Student: What is the target, and where does the binder sit?

Tutor: It is a YhcH/YjgK/YiaL family protein from Sutterellaceae. The site spans strands and neighbouring loops, combining nonpolar and acidic side chains.

Student: Here is the target sequence: MISGTLSEWKNLKSYLPEVFSRAFAYLAAHGGDLETGRHEIEGSAFYVNVEEGMTRPASDRKFEAHARYIDIQLLLEGDERQDFITHANHLTPTDDRLERDDIAFYPDLDPAETVTMKPGDFAIYFPGERHAPNLAVTGPAMHKKAVFKIRADLAEL

And the starting 86-residue minibinder: SAYEEALRKAERAAEKFPRFKNYLSWYKGFIEQADNKTLKRFRRWIDREKKEVEKVRRDAGKEADFLFDFFEQVDELAGEELKRRQ

Computed backbone of the complex, before any changes:
């Protein structure tokens, strides 16, 4: 898991796969003009979901993980809390959609870490990393974010 | 009032599951506080949530039907809030 701000990205990019720089460049080229929905950058191997939604209470957090794709979640509007687990424990998913949708949901059994995000903040989740996104920072809020999906083989993972 | 009638309908829809009651309280607080632009964005989000529920409705059983109805009543509540602000 990696988190930071857009202003810090220039200092981080040389340590990270080139395809991550392509995600941030894509956002810069399109600015805030991306419509809600899926936008393909390189077919199914590399795309971005632009999402708008209501935050949920942290007490209702839902942990998910991916098997084939890296997530770069970048907040565009509002605020958002995300909880995540940095050490892997084996858990049986409560809802396994990995073959269909590259997502599985997990029981809330492990201690989690927290990141709070403002517009321009990002979080990167690698395959297998459990995270609970879309949490309220203080109360109910709408947010908008870009969720880049990068197939792990494009990042040489 | 039309808003109060919409709220009673949403409350009845929320009675199907305890978590719907919690969500209604969460959404009602937001609906009453959000500005008109943000409340219109919320209604678009509700429409997208209903479409996602519709995709799984046949396979998810009665809970999906109740969730779809709940989102419909929450949208009606947001609509009545916009009307009463005019």
């Amino acid at each position: 898991m990696i988190s930071g701000t857009l202003s810090e990205w220039k200092n981080l990019k040389s340590y990270l796969p080139e395809v991550f720089s392509r995600a941030f460049a894509y956002l810069a080229a399109h600015g805030g003009d991306l419509e809600t929905g899926r936008h393909e950058i390189e077919g199914s191997a590399f795309y971005v979901n632009v999402e708008e939604g209501m935050t949920r209470p942290a007490s209702d957090r839902k942990f998910e993980a991916h098997a084939r794709y890296i997530d770069i979640q970048l907040l565009l509007e509002g605020d958002e809390r995300q909880d995540f687990i940095t050490h892997a424990n084996h858990l049986t998913p409560t809802d396994d959609r990995l073959e269909r949708d590259d997502i599985a949901f997990y029981p809330d059994l492990d201690p989690a870490e927290t990141v709070t995000m403002k517009p321009g903040d990002f979080a990167i989740y690698f395959p297998g990393e459990r995270h609970a996104p879309n949490l309220a920072v203080t109360g109910p809020a709408m947010h908008k974010k870009a969720v880049f999906k990068i197939r792990a083989d494009l990042a040489e993972l | 009032s039309a808003y109060e009638e919409a709220l009673r309908k949403a409350e009845r829809a929320a009675e199907k599951f305890p978590r719907f009651k919690n969500y209604l309280s969460w959404y009602k607080g937001f609906i009453e506080q959000a500005d008109n632009k943000t409340l219109k964005r919320f209604r678009r989000w509700i429409d997208r949530e209903k479409k996602e529920v519709e995709k799984v409705r046949r396979d998810a059983g009665k809970e999906a039907d109740f969730l779809f109805d709940f989102f419909e009543q929450v949208d009606e509540l947001a609509g009545e809030e916009l009307k009463r602000r005019q």

How do they meet?

Tutor: All structures and binding outcomes here are computed, not measured. The binder's Trp26, Tyr27 and Phe30 in helix 2, and Phe42 and Trp45 in helix 3, surround the target's Met54. Binder Arg41 forms salt bridges with target Glu52 and Glu77.

Student: The first round combines p.Phe30His, p.Phe42Lys and p.Arg44His. What happens?

Tutor: It ranks far worse, with no reliable pose. Both binder phenylalanines cover target Met54 and Met142, while binder Arg44 only grazes target Glu52. Polar replacements probably suit the methionines poorly, though no mutation is isolated.

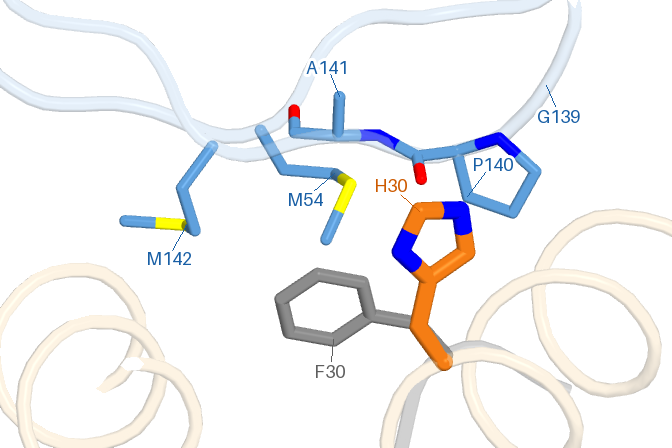
The p.Phe30His mutation on the earlier pose, old side chain gray and new orange, with target Met54, Pro140, Ala141 and Met142 in blue. These views use one predicted model apiece and draw its polar contacts as dashes; the discussion ignores those that don't recur across predictions.

Student: What about p.Glu15His?

Tutor: The ranking is essentially unchanged, so it is not kept. Neither residue at this helix 1 position steadily touches the target, although binder Arg41 loses its packing against target Met142.

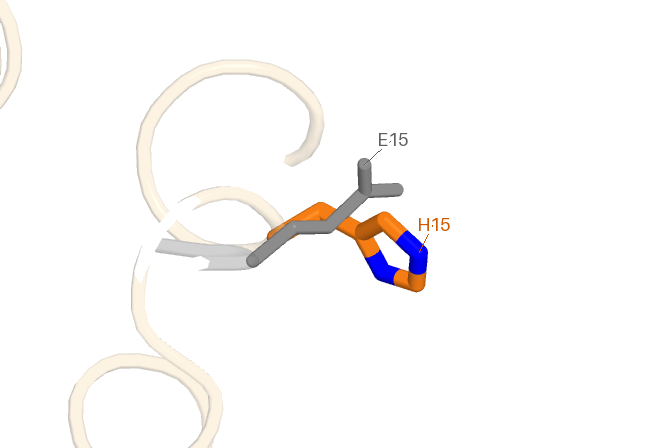
The p.Glu15His mutation, with no target residue close enough to draw.

Student: And p.Phe30Leu with p.Trp45Leu?

Tutor: The pair is predicted to impair binding greatly. Binder Phe30 and Trp45 originally share target Met54, with the tryptophan also against target Gly53; the variant cannot be placed confidently. Leucine is still nonpolar, so size or shape may matter at either position.

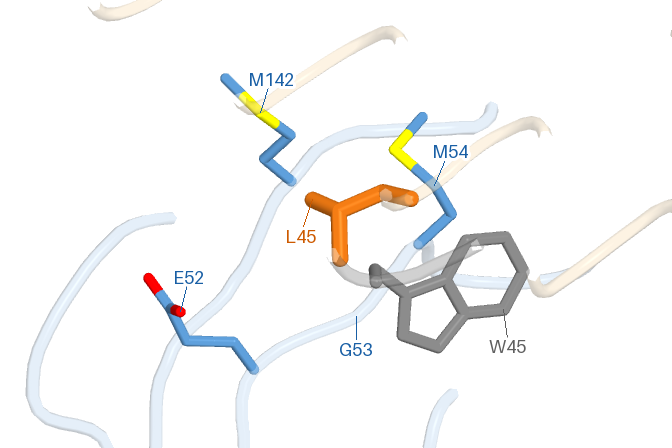
The p.Trp45Leu mutation beside target Glu52, Gly53, Met54 and Met142.

Student: How do p.Arg41Gln and p.Phe42Met fare?

Tutor: They rank far worse, leaving the pose uncertain. Glutamine lacks the charge to pair with target Glu52 and Glu77, and methionine offers no ring to target Met54 and Met142. Either loss could be responsible.

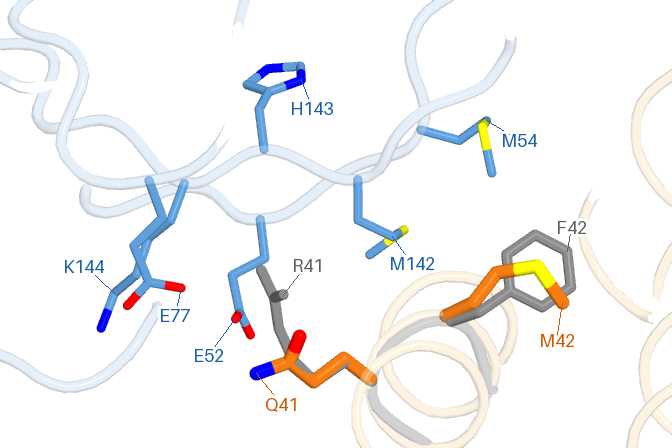
The p.Arg41Gln and p.Phe42Met mutations on the earlier pose, near target Glu52, Met54, Glu77 and Met142.

Student: What does p.Arg44Lys do?

Tutor: It ranks about the same, so the starting design stays. This helix 3 position remains positive but loses its faint touch on target Glu52, apparently a dispensable one. Binder Arg41 again stops packing against target Met142.

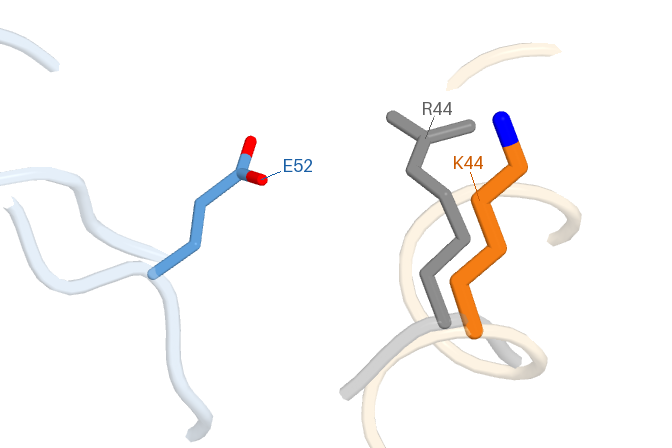
The p.Arg44Lys mutation near target Glu52.

Student: And p.Asn22Lys?

Tutor: This is predicted to improve binding and becomes the current lead. In binder helix 2, Asn22 has no steady partner, whereas the longer, positive lysine reaches Asp60 in a target loop. That salt bridge plausibly explains the gain.

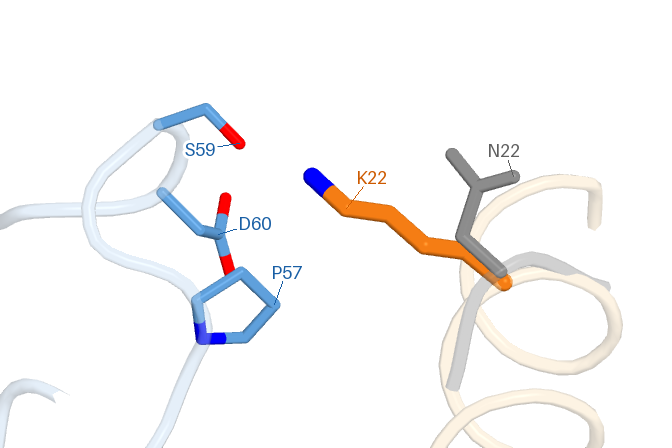
The p.Asn22Lys mutation near target Pro57, Ser59 and Asp60.

Student: What comes of p.Tyr27Gln with p.Arg41Phe?

Tutor: They rank far worse than the current lead, and no dependable pose emerges. The binder gives up a ring against target Met54 and the charge that pairs with target Glu52 and Glu77. Their costs cannot be separated here.

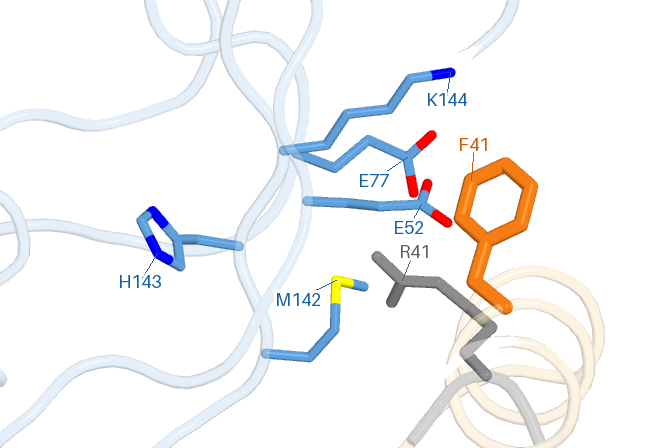
The p.Arg41Phe mutation near target Glu52, Glu77, Met142 and Lys144.

Student: How about p.Trp26Glu alone?

Tutor: It is predicted to impair binding severely. Binder Trp26 hydrogen-bonds to the backbone of target Thr55 and lies against that residue, Arg56, Pro57, Ala136, Gly139 and Pro140. Of these, glutamate keeps only Pro140, and binder Phe30 also loses target Ala141. A broad ring seems needed to span these loops.

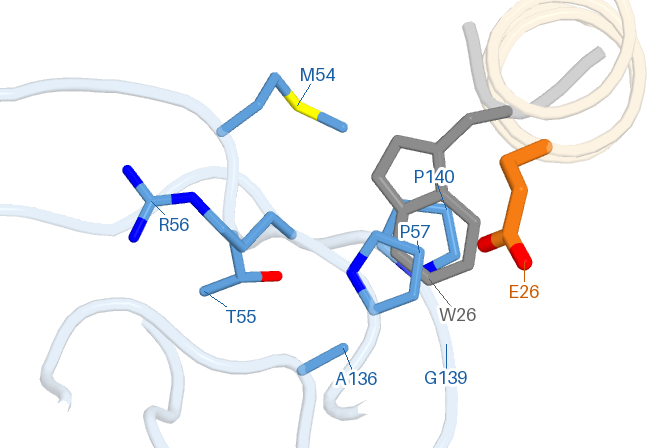
The p.Trp26Glu mutation among target Thr55, Arg56, Pro57 and Pro140.

Student: What of p.Lys22Gln, p.Trp26Tyr and p.Phe30Leu together?

Tutor: That combination ranks far worse. Glutamine loses the bridge to target Asp60 and merely brushes Pro57 and Ser59. Tyrosine retains only target Pro57 and Pro140, while leucine holds the target methionines but loses Pro140 and Ala141. All three losses may contribute.

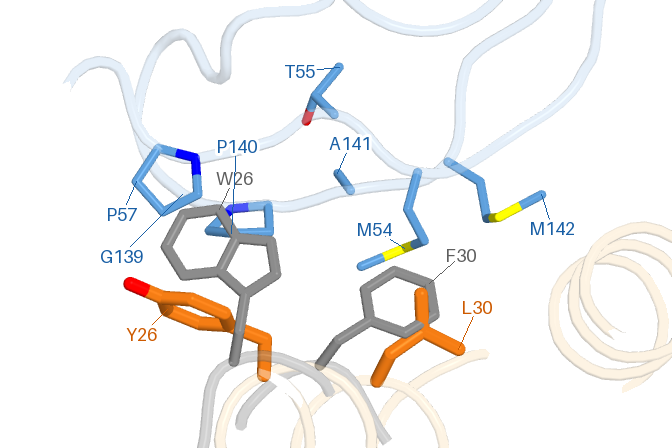
The p.Trp26Tyr and p.Phe30Leu mutations near target Met54, Pro57, Pro140 and Met142.

Student: And p.Glu15His with p.Thr38Trp?

Tutor: The design ranks better, and both mutations join the current lead. In binder helix 3, Thr38 touches target Met142; the larger tryptophan also reaches target Glu77. Binder His15 makes no steady contact and is neutral alone, so tryptophan is the likelier cause.

Elsewhere, binder Trp26 trades target Thr55 for Asp60, binder Tyr23 loses its hydrogen bond to that aspartate, and binder Arg41 sits near target Lys144, a like charge.

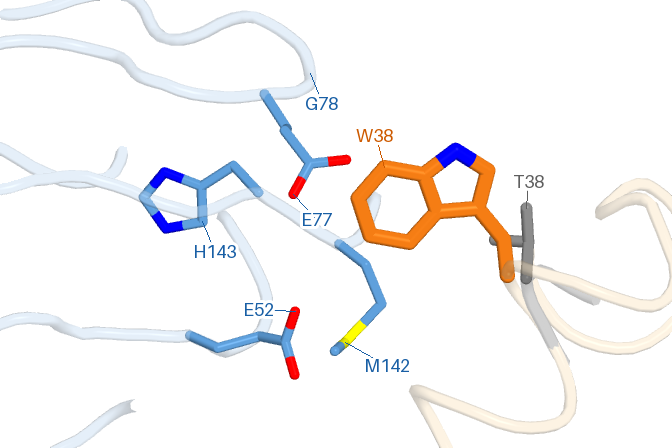
The p.Thr38Trp mutation near target Glu52, Glu77 and Met142.

Student: What follows from p.Phe30Ser and p.Arg48His?

Tutor: A far worse ranking, without a trustworthy pose. Small, polar serine probably cannot replace the ring against target Met54, Ala141 and Met142. Histidine, mostly uncharged, is also unlikely to preserve binder Arg48's salt bridge to target Glu52.

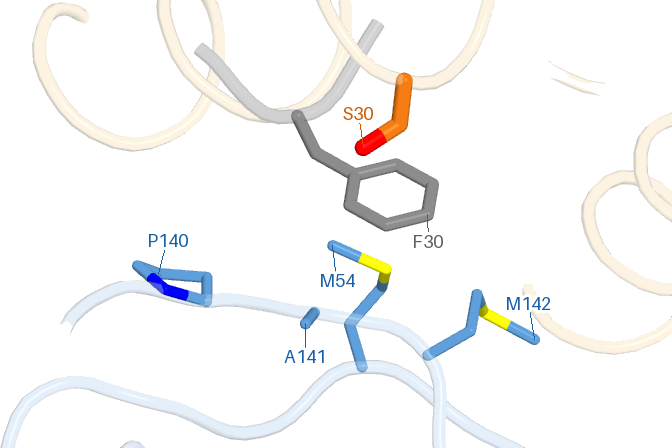
The p.Phe30Ser mutation near target Met54, Pro140, Ala141 and Met142.

Student: And p.Phe42Arg by itself?

Tutor: It is predicted to impair binding sharply, and the binder has no convincing placement. Phenylalanine here rests on target Met54 and Met142, so arginine would presumably force a charge into a nonpolar patch.

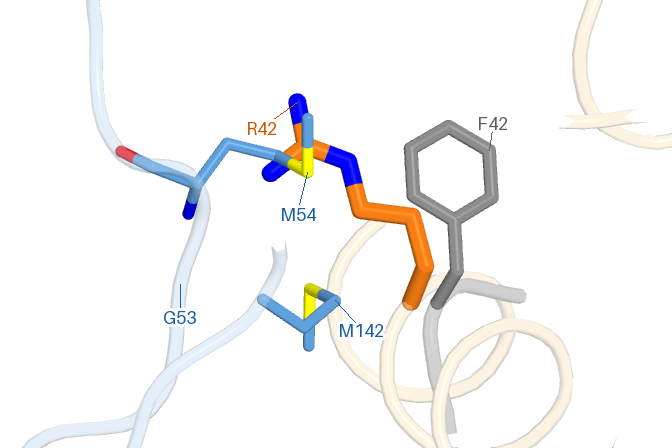
The p.Phe42Arg mutation on the earlier pose, beside target Gly53, Met54 and Met142.

Student: How does the round with p.Glu5Arg, p.Phe30Tyr and p.Arg44Asn go?

Tutor: It ranks better, and all three enter the current lead. Tyrosine keeps an aromatic ring on target Met54, Ala141 and Met142. Binder positions 5, in helix 1, and 44 have no steady target contact before or after. The contacts do not explain the gain or single out a mutation.

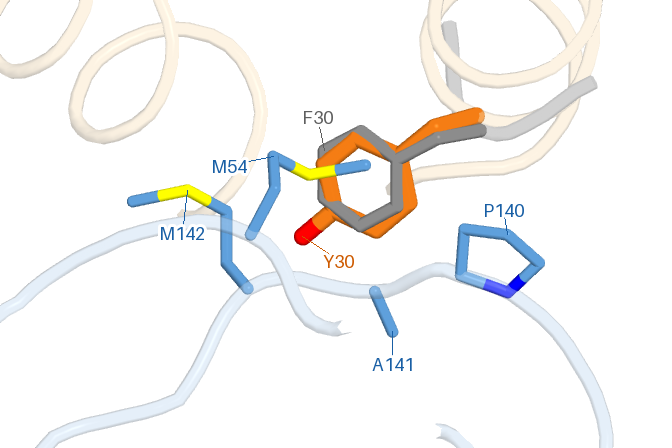
The p.Phe30Tyr mutation near target Met54, Pro140, Ala141 and Met142.

Student: What about p.Lys16Tyr?

Tutor: It ranks far worse. Neither side chain at this helix 1 position steadily contacts the target. Binder Trp26 loses target Asp60, but that hardly explains so large a drop.

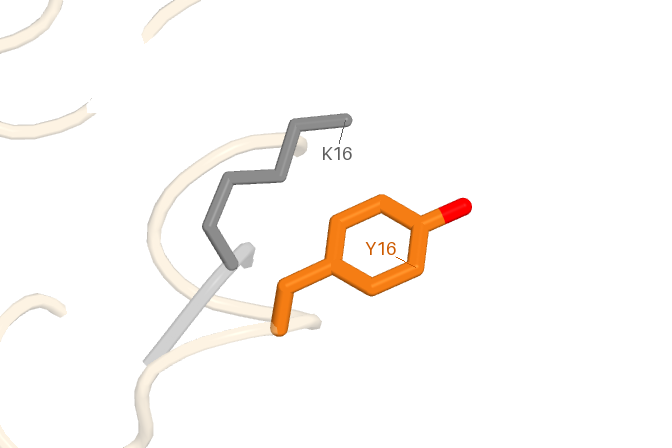
The p.Lys16Tyr mutation, with the old binder laid onto the new pose and no target residue near enough to draw.

Student: And p.Ser25Glu?

Tutor: This mutation is predicted to impair binding. Neither residue at this helix 2 position has a steady target partner. Binder Trp26 loses target Asp60 while gaining Met54, Ala136 and a hydrogen bond to Thr55's backbone, so the contacts give no clear reason.

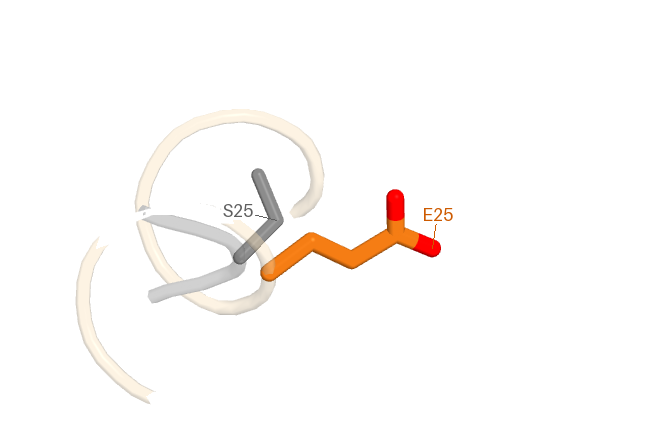
The p.Ser25Glu mutation, with no target residue within drawing range.

Student: Which design is best overall?

Tutor: The one carrying p.Glu5Arg, p.Glu15His, p.Asn22Lys, p.Phe30Tyr, p.Thr38Trp and p.Arg44Asn. It ranks far better than the start, with a confidently predicted interface. Its sequence is: SAYERALRKAERAAHKFPRFKKYLSWYKGYIEQADNKWLKRFRNWIDREKKEVEKVRRDAGKEADFLFDFFEQVDELAGEELKRRQ

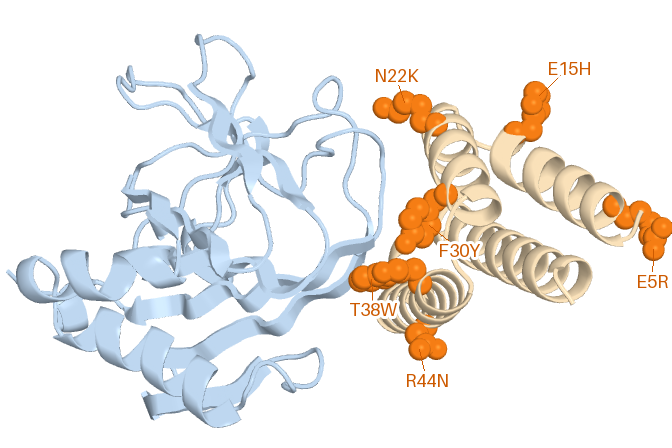
The final complex, target pale blue and binder pale orange, with side chains that differ from the start as orange spheres.

Student: So what does this target want from a binder?

Tutor: The predictions favor aromatic cover for target Met54 and Met142, supplied by binder Tyr27, Phe42, Trp45 and tyrosine or phenylalanine at 30. They also favor tryptophan at binder position 26, spanning target Pro57 and Pro140, and probably at 38, reaching target Glu77 and Met142. Around that core, positive binder residues meet target acids: Lys22 with Asp60, Arg41 with Glu52 and Glu77, and Arg48 with Glu52.

They disfavor shrinking those rings, replacing them with polar or charged groups, or removing the salt bridges. Single mutations support this at binder positions 22, 26 and 42; the rest is inferred from combinations. Tyrosine at binder position 16 and glutamate at 25 are also disfavored, so a position without target contacts is not necessarily free to change.